# Substitutions in a nanobody designed against an aminopeptidase

The starting design is a 120-residue nanobody (VHH) modelled against an aminopeptidase. Its long CDR3 loop pairs with the target's N-terminal strand, while its CDR2 region rests on a helical surface.

Target sequence: MRKDKKQIIGEEISDESIKLFLGVEPADDTPPSLHKLIKAYRGLRIDDFERFLTFFREAGYDLDARDAKGNDFVALVADQRQAAPYIEALQAAKGA

Starting design: EVQLVESGGGVVQPGGSLRLSCAASGFTFSDWNMSWVRQAPGKGPEWVSSIIDDSQILLYADSVKGRFTISRDNSKNTLYLQMNSLRPEDTALYYCAKEVEGGGFILDYSSQGTLVTVSS

Modelled complex:
Amino acid sequence: MRKDKKQIIGEEISDESIKLFLGVEPADDTPPSLHKLIKAYRGLRIDDFERFLTFFREAGYDLDARDAKGNDFVALVADQRQAAPYIEALQAAKGA
Amino acid sequence: EVQLVESGGGVVQPGGSLRLSCAASGFTFSDWNMSWVRQAPGKGPEWVSSIIDDSQILLYADSVKGRFTISRDNSKNTLYLQMNSLRPEDTALYYCAKEVEGGGFILDYSSQGTLVTVSS
């Protein structure tokens, strides 16, 4: 049973703050583009994630990056219930 | 079960400083982004600041940029908020919150929060 909780959506954040997610770097051998996508997914509301993807593409990062096992963003988040809008946003950014 | 216990609030004069702490238990603290949220009397909750799991990104509401500093110590399961140059408008109950994927968080009103009162 859930306690008495509310989910509160954060404020719309500035473009400068969204761009900070372009600067995160993995501590392991994860490709930087994939790492940035995963961190942005975990840290940004969907509206901000859509803006992030615009900046991500403009900076030349790879929307199709895969880890050593061949998993891309979609494969890594597909089993999470909140991921569907983010997957749709990524696919739209690819022009699919 | 997730437990978050806030402390460090008090009564200070305008321009003063306070450091809030949030002790976390019941989850793997180092895996999750964390936030501070405040609620002034008679108002809805207001997001204040967030920090990602490895501290590489710190985010602030415009109203607190340059005055507040969020930090975390993953070895102590503790979240911090250093508040400088406090203003009467900062008066509120302050809560920490564990984020979920997709940038949301769950605020648990069953916790007390920590009260910050800024008045002359």

Numbering is sequential along each chain and follows no antibody scheme. Binder Phe105, Leu107 and Tyr109 form backbone hydrogen bonds with target Ile8, Lys6 and Asp4. Binder Ile52, Ile57 and Leu59 gather around target Phe21, and binder Asp53 and Asp54 form salt bridges with target Lys39.

All structures and outcomes here are computed predictions, not assay results. Each design is compared with the parent sequence, meaning the best so far, and substitutions are always in the binder.

## 1. Asp54 to Lys, Tyr109 to Lys

Asp54 to Lys with Tyr109 to Lys is flagged for a large predicted affinity loss. The model cannot place the binder reliably. Lys54 replaces a salt-bridge partner of target Lys39 with a like charge, and Lys109 removes a ring that lay against target Lys6. Repulsion at either site could be responsible.

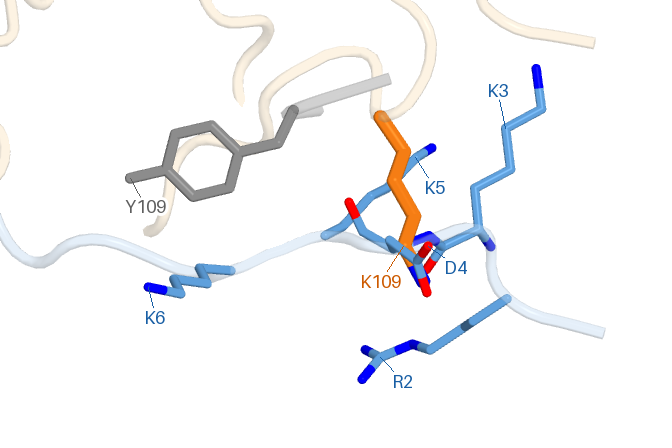
Tyr109 to Lys, laid onto the parent's pose beside target Arg2 through Lys6, with the old side chain gray, the new one orange and target residues blue. Each close-up shows one of several predicted models, with close polar atoms joined by dashes; the text follows the consensus of the predictions, so the two can differ.

## 2. Gly103 to Trp

The Gly103 to Trp variant keeps roughly the predicted interaction strength of the parent sequence. Glycine only skims target residues 41 to 45, whereas the indole rests against target Tyr41 and Gln82. The added contact brings no clear benefit, and Gly103 stays.

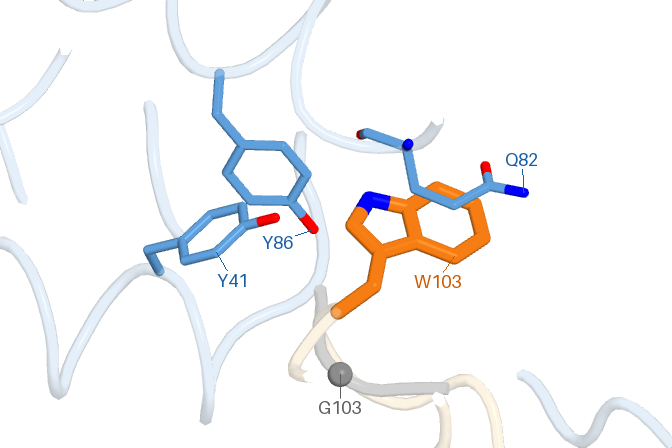
Gly103 to Trp, with target Tyr41, Gln82 and Tyr86.

## 3. Asn33 to Leu, Gly103 to Phe, Phe105 to Tyr

Against the parent sequence, Asn33 to Leu, Gly103 to Phe and Phe105 to Tyr together likely lose on predicted binding. Leu33 meets target Gly43, and Phe103 reaches target Ile13, Phe21, Gly43 and Leu44. Residue 105, however, trades its backbone bond and packing with target Ile8 for contact with target Arg45. Binder Trp47 and Leu59 also lose target Ile13 and Phe21, respectively, so the new contacts may displace more useful ones.

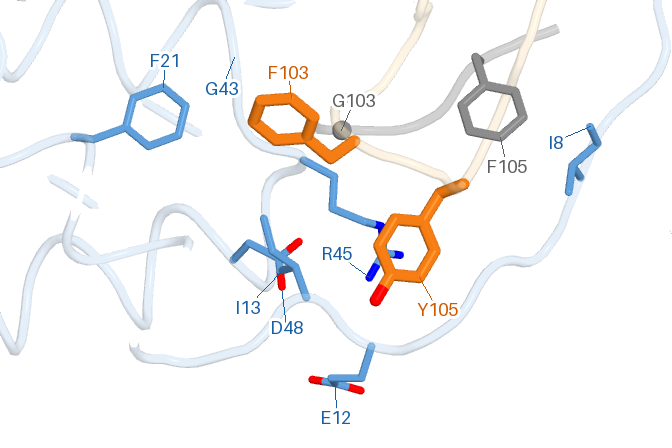
Phe105 to Tyr and Gly103 to Phe, with target Ile8, Ile13, Phe21, Gly43 and Arg45.

## 4. Gly102 to Glu, Asp108 to Tyr

Gly102 to Glu with Asp108 to Tyr is flagged as possibly neutral for predicted affinity. Residue 102 gives up its backbone hydrogen bonds to target Tyr41 and Tyr86, while Tyr108 settles against target Asp4. Losses and gains may cancel, or these contacts may matter little. Neither substitution is kept.

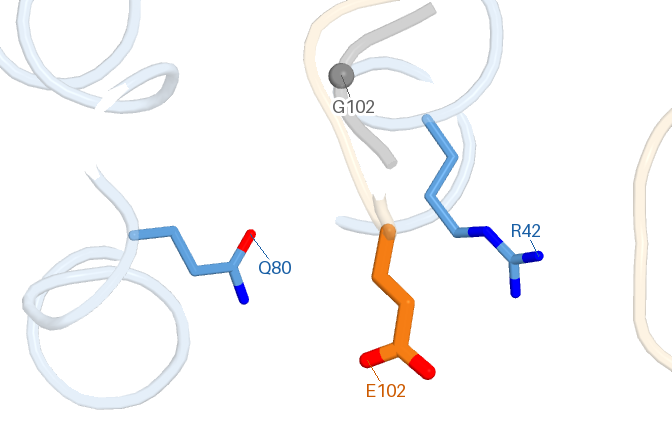
Gly102 to Glu, with target Arg42 and Gln80.

## 5. Asp54 to Glu, Ile57 to Leu, Asp108 to Asn

With Asp54 to Glu, Ile57 to Leu and Asp108 to Asn, the modelled interaction is far weaker than that of the parent sequence. No dependable binding geometry emerges. In the parent, Asp54 pairs with target Lys39, and Ile57 fits against target Leu20, Phe21 and Val24. A longer acid or different branching could upset that fit, but the three conservative changes cannot be separated.

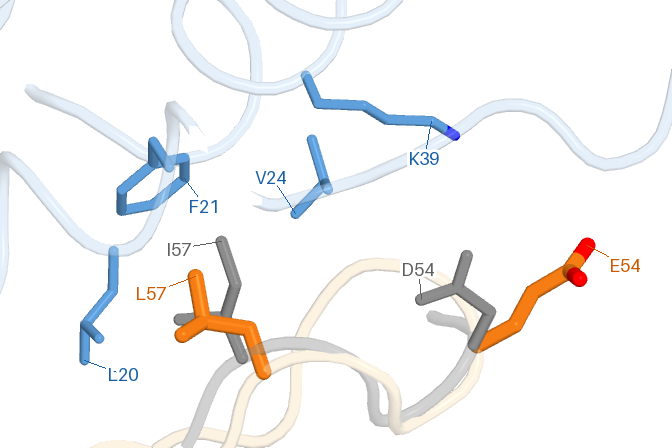
Ile57 to Leu and Asp54 to Glu, with target Leu20, Phe21, Val24 and Lys39.

## 6. Val100 to Lys, Leu107 to Phe

Against the parent sequence, Val100 to Lys with Leu107 to Phe likely wins on predicted binding. Phe107 still lies against target Ile8, though without leucine's backbone bond to target Lys6. Val100 made little contact, and Lys100 sits near target Arg81, a like charge that does not explain a gain.

Elsewhere, binder Asp53 gains a salt bridge to target Arg42, and binder Tyr109 reaches target Met1 and Lys3. The benefit may come from these adjustments or from the broader aromatic surface. Both substitutions enter the parent sequence.

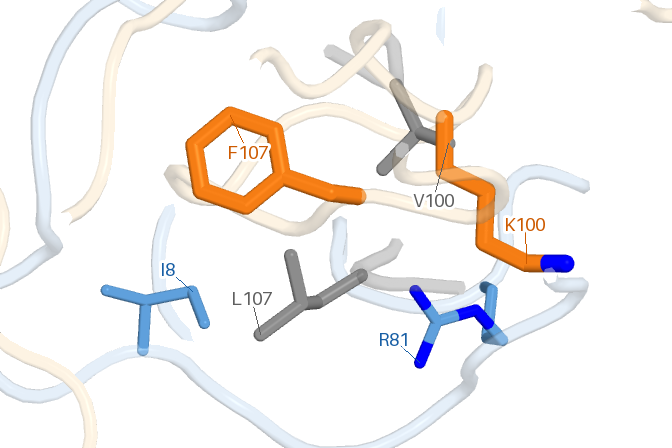
Leu107 to Phe and Val100 to Lys, with target Ile8 and Arg81.

## 7. Gly104 to Phe

Gly104 to Phe is flagged for a large loss in predicted affinity. In the parent, Gly104 bonds backbone to backbone with target Tyr41. Phenylalanine exchanges this for contact with target Gly43, and binder Trp47 and Leu59 come away from target Ile13 and Phe21. The loop probably needs glycine's small size or flexibility to approach so closely.

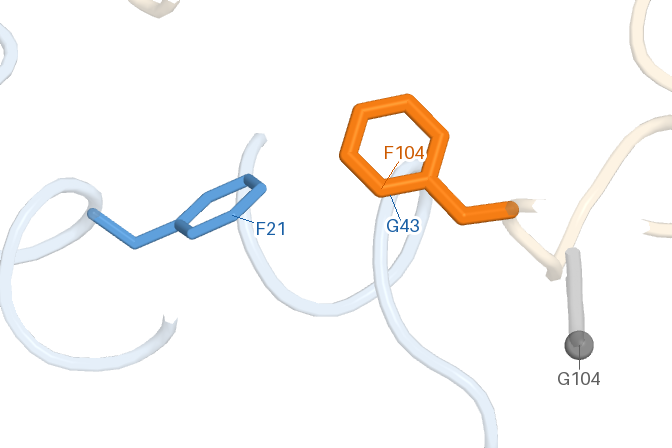
Gly104 to Phe, with target Phe21 and Gly43.

## 8. Asp31 to Tyr, Glu99 to Trp

The variant carrying Asp31 to Tyr and Glu99 to Trp loses predicted interaction strength against the parent sequence. Tyr31 retains the backbone hydrogen bond to target Arg42 and adds packing there. Trp99 touches target Gly43 but cannot replace the glutamate's salt bridge to target Arg42, a plausible source of the loss.

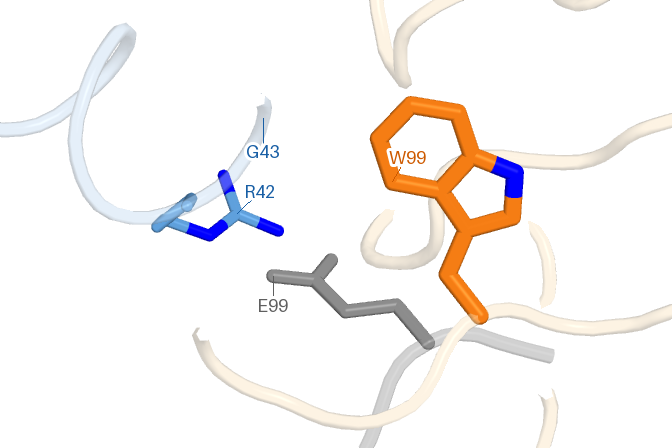
Glu99 to Trp, with target Arg42 and Gly43.

## 9. Leu59 to His

Against the parent sequence, Leu59 to His likely loses on predicted binding, and by a wide margin. Leucine lies against target Ser17 and Phe21, while the histidine variant finds no convincing placement. This single change suggests that a polar ring is a poor substitute for an aliphatic side chain on this largely hydrophobic patch.

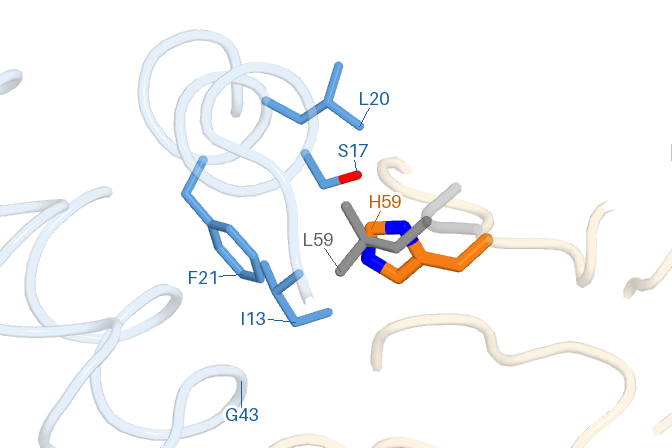
Leu59 to His, with target Ile13, Ser17, Leu20 and Phe21.

## 10. Glu99 to Asp, Glu101 to His

Glu99 to Asp with Glu101 to His is flagged for a possible loss of computed affinity. His101 gains contact with target Tyr41, Arg42 and Gln82, but Asp99 loses the salt bridge to target Arg42. The binder shifts, and its Gly104 no longer bonds to target Tyr41. Aspartate may be too short for the bridge, although the histidine could also drive the shift.

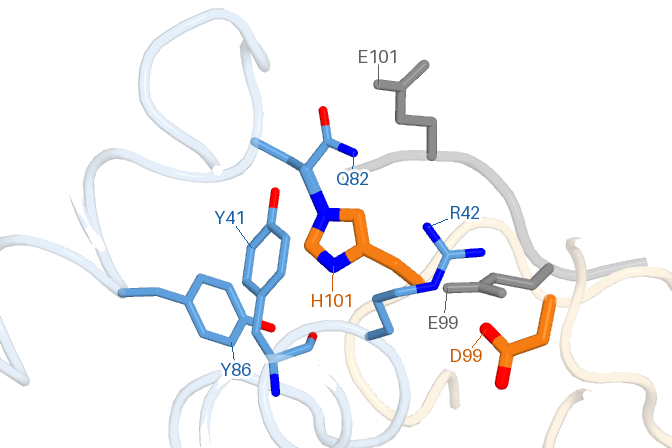
Glu101 to His and Glu99 to Asp, with target Tyr41, Arg42, Gln82 and Tyr86.

## 11. Leu59 to Trp, Lys100 to Glu, Gly102 to Asp

With Leu59 to Trp, Lys100 to Glu and Gly102 to Asp, predicted interaction strength falls far below that of the parent sequence. The complex is too uncertain to read new contacts from. Tryptophan may be too bulky for leucine's place by target Ser17 and Phe21, which would fit the sensitivity seen in design 9. The two new acids in CDR3 may also contribute.

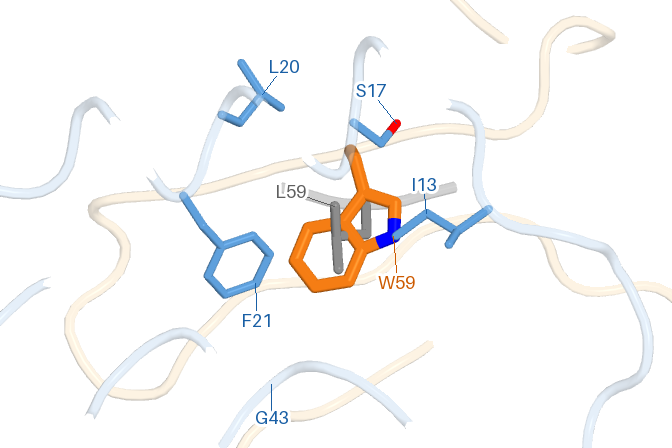
Leu59 to Trp, with target Ile13, Ser17, Leu20 and Phe21.

## 12. Asn33 to Phe, Gln56 to Glu, Asp108 to Glu

Against the parent sequence, Asn33 to Phe, Gln56 to Glu and Asp108 to Glu together likely win on predicted binding. Where asparagine only grazed the surface, Phe33 covers target Lys39, Arg42 and Gly43. Glu56 lets go of target Val24 and Glu25, and residue 108 loses its backbone bond to target Asp4, while binder Pro45 gains one to target Ile9.

Phe33 is a plausible contributor, since a ring can lie along lysine and arginine side chains, but it is not tested alone. All three substitutions are carried forward.

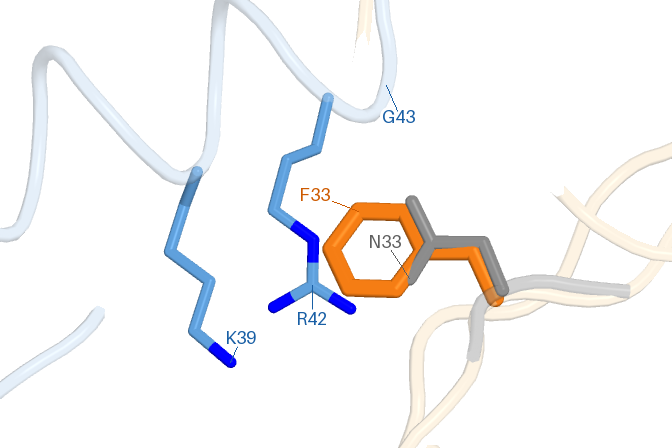
Asn33 to Phe, with target Lys39, Arg42 and Gly43.

## 13. Leu58 to Tyr

Leu58 to Tyr is flagged for a large drop in predicted affinity. Leucine only brushes target Leu20, and tyrosine makes no consistent contact with the target. The contacts do not explain this result.

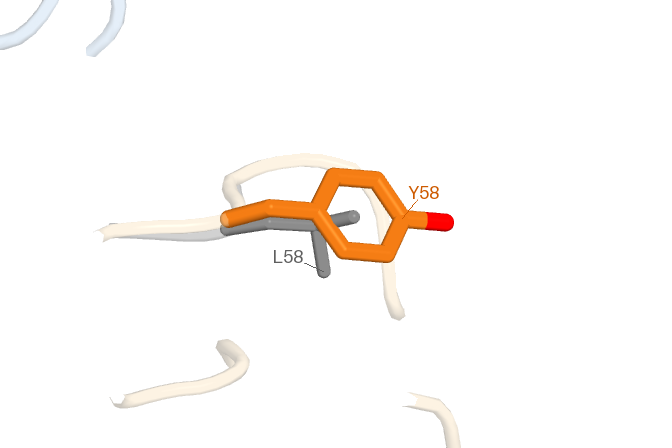
Leu58 to Tyr, with no target residue near enough to draw.

## 14. Glu56 to Gln

The Glu56 to Gln variant gains predicted interaction strength over the parent sequence. Returning to glutamine restores packing against target Val24 and a hydrogen bond to the backbone of target Glu25. Binder Trp47 and Phe105 also gain packing, though backbone bonds to target Ile9 are lost. The amide probably suits this spot because it can donate a hydrogen bond and brings no negative charge near target Glu25. Gln56 is kept.

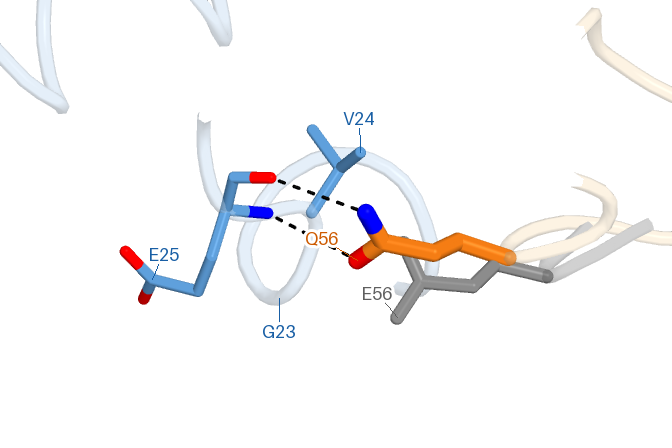
Glu56 to Gln, with target Gly23, Val24 and Glu25.

## 15. Gly102 to Lys

Against the parent sequence, Gly102 to Lys likely ties on predicted binding. Glycine here has only glancing contact with target Tyr41, Gln80 and Gln82. Lysine lies against target Arg42, where charge repulsion may offset the added packing. Gly102 stays.

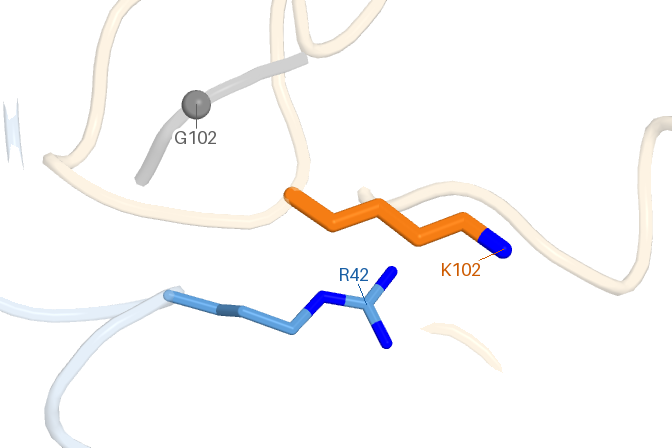
Gly102 to Lys, with target Arg42.

## 16. Leu58 to Val, Phe107 to Asp

Leu58 to Val with Phe107 to Asp is flagged for a possible loss of predicted affinity. Val58, like leucine, hardly reaches target Leu20. Asp107 loses the backbone bond that phenylalanine makes with target Ile8, and the links from binder Glu99 and Gly104 to target Arg42 and Tyr41 also break. A charge beside that hydrophobic isoleucine may unseat the loop, though design 13 warns against assuming position 58 is harmless.

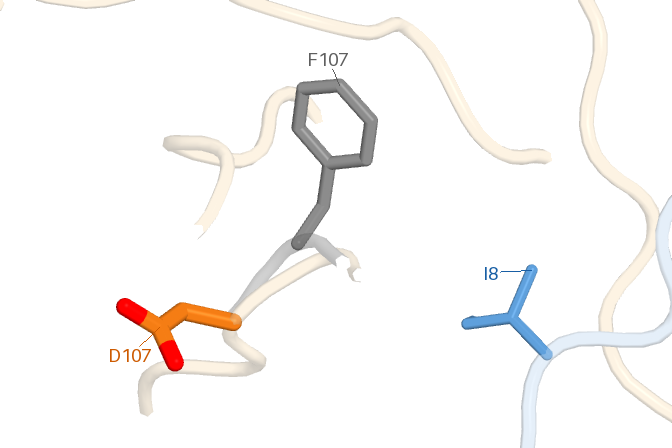
Phe107 to Asp, with target Ile8.

## The final design and what the target favors

Design 14 is the best overall, with far better predicted binding than the start and a confidently modelled interface. It carries Asn33 to Phe, Val100 to Lys, Leu107 to Phe and Asp108 to Glu.

Final sequence: EVQLVESGGGVVQPGGSLRLSCAASGFTFSDWFMSWVRQAPGKGPEWVSSIIDDSQILLYADSVKGRFTISRDNSKNTLYLQMNSLRPEDTALYYCAKEKEGGGFIFEYSSQGTLVTVSS

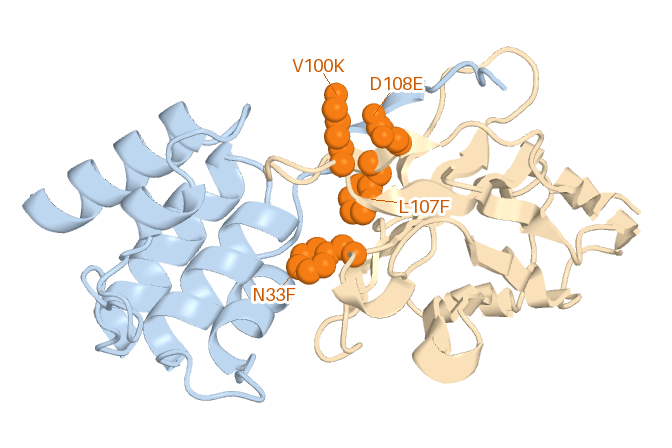
The whole final complex, with the target pale blue, the binder pale orange and side chains that differ from the start as orange spheres.

Along the target's N-terminal strand, the predictions favor backbone pairing supported by aromatic side chains. Binder Phe105, Phe107 and Tyr109 now bond to target Gly10, Ile8 and Lys6, two residues along from their starting partners. Binder Lys100 adds a hydrogen bond to target Gln7, and binder Trp47 covers target Gly10, Glu11 and Ile13.

Around target Phe21 and Val24, they favor aliphatic side chains at binder positions 57 and 59 and a neutral amide at 56. Around target Lys39 to Gly43, they favor a binder with a ring at 33, glycine at 104, and acids that reach the positive charges: Asp53 for target Lys39 and Glu99 for target Arg42. Single substitutions support binder Gln56, Leu59 and Gly104, while the other preferences are inferred from contacts and combined changes.

In the binder, the predictions argue against polar or bulky rings at 59, bulk at 104, tyrosine at 58 and an acid at 56. Less certainly, they disfavor an acid at 107 and replacing Glu99. Lysine at 102 and tryptophan at 103 are tolerated but offer no predicted gain.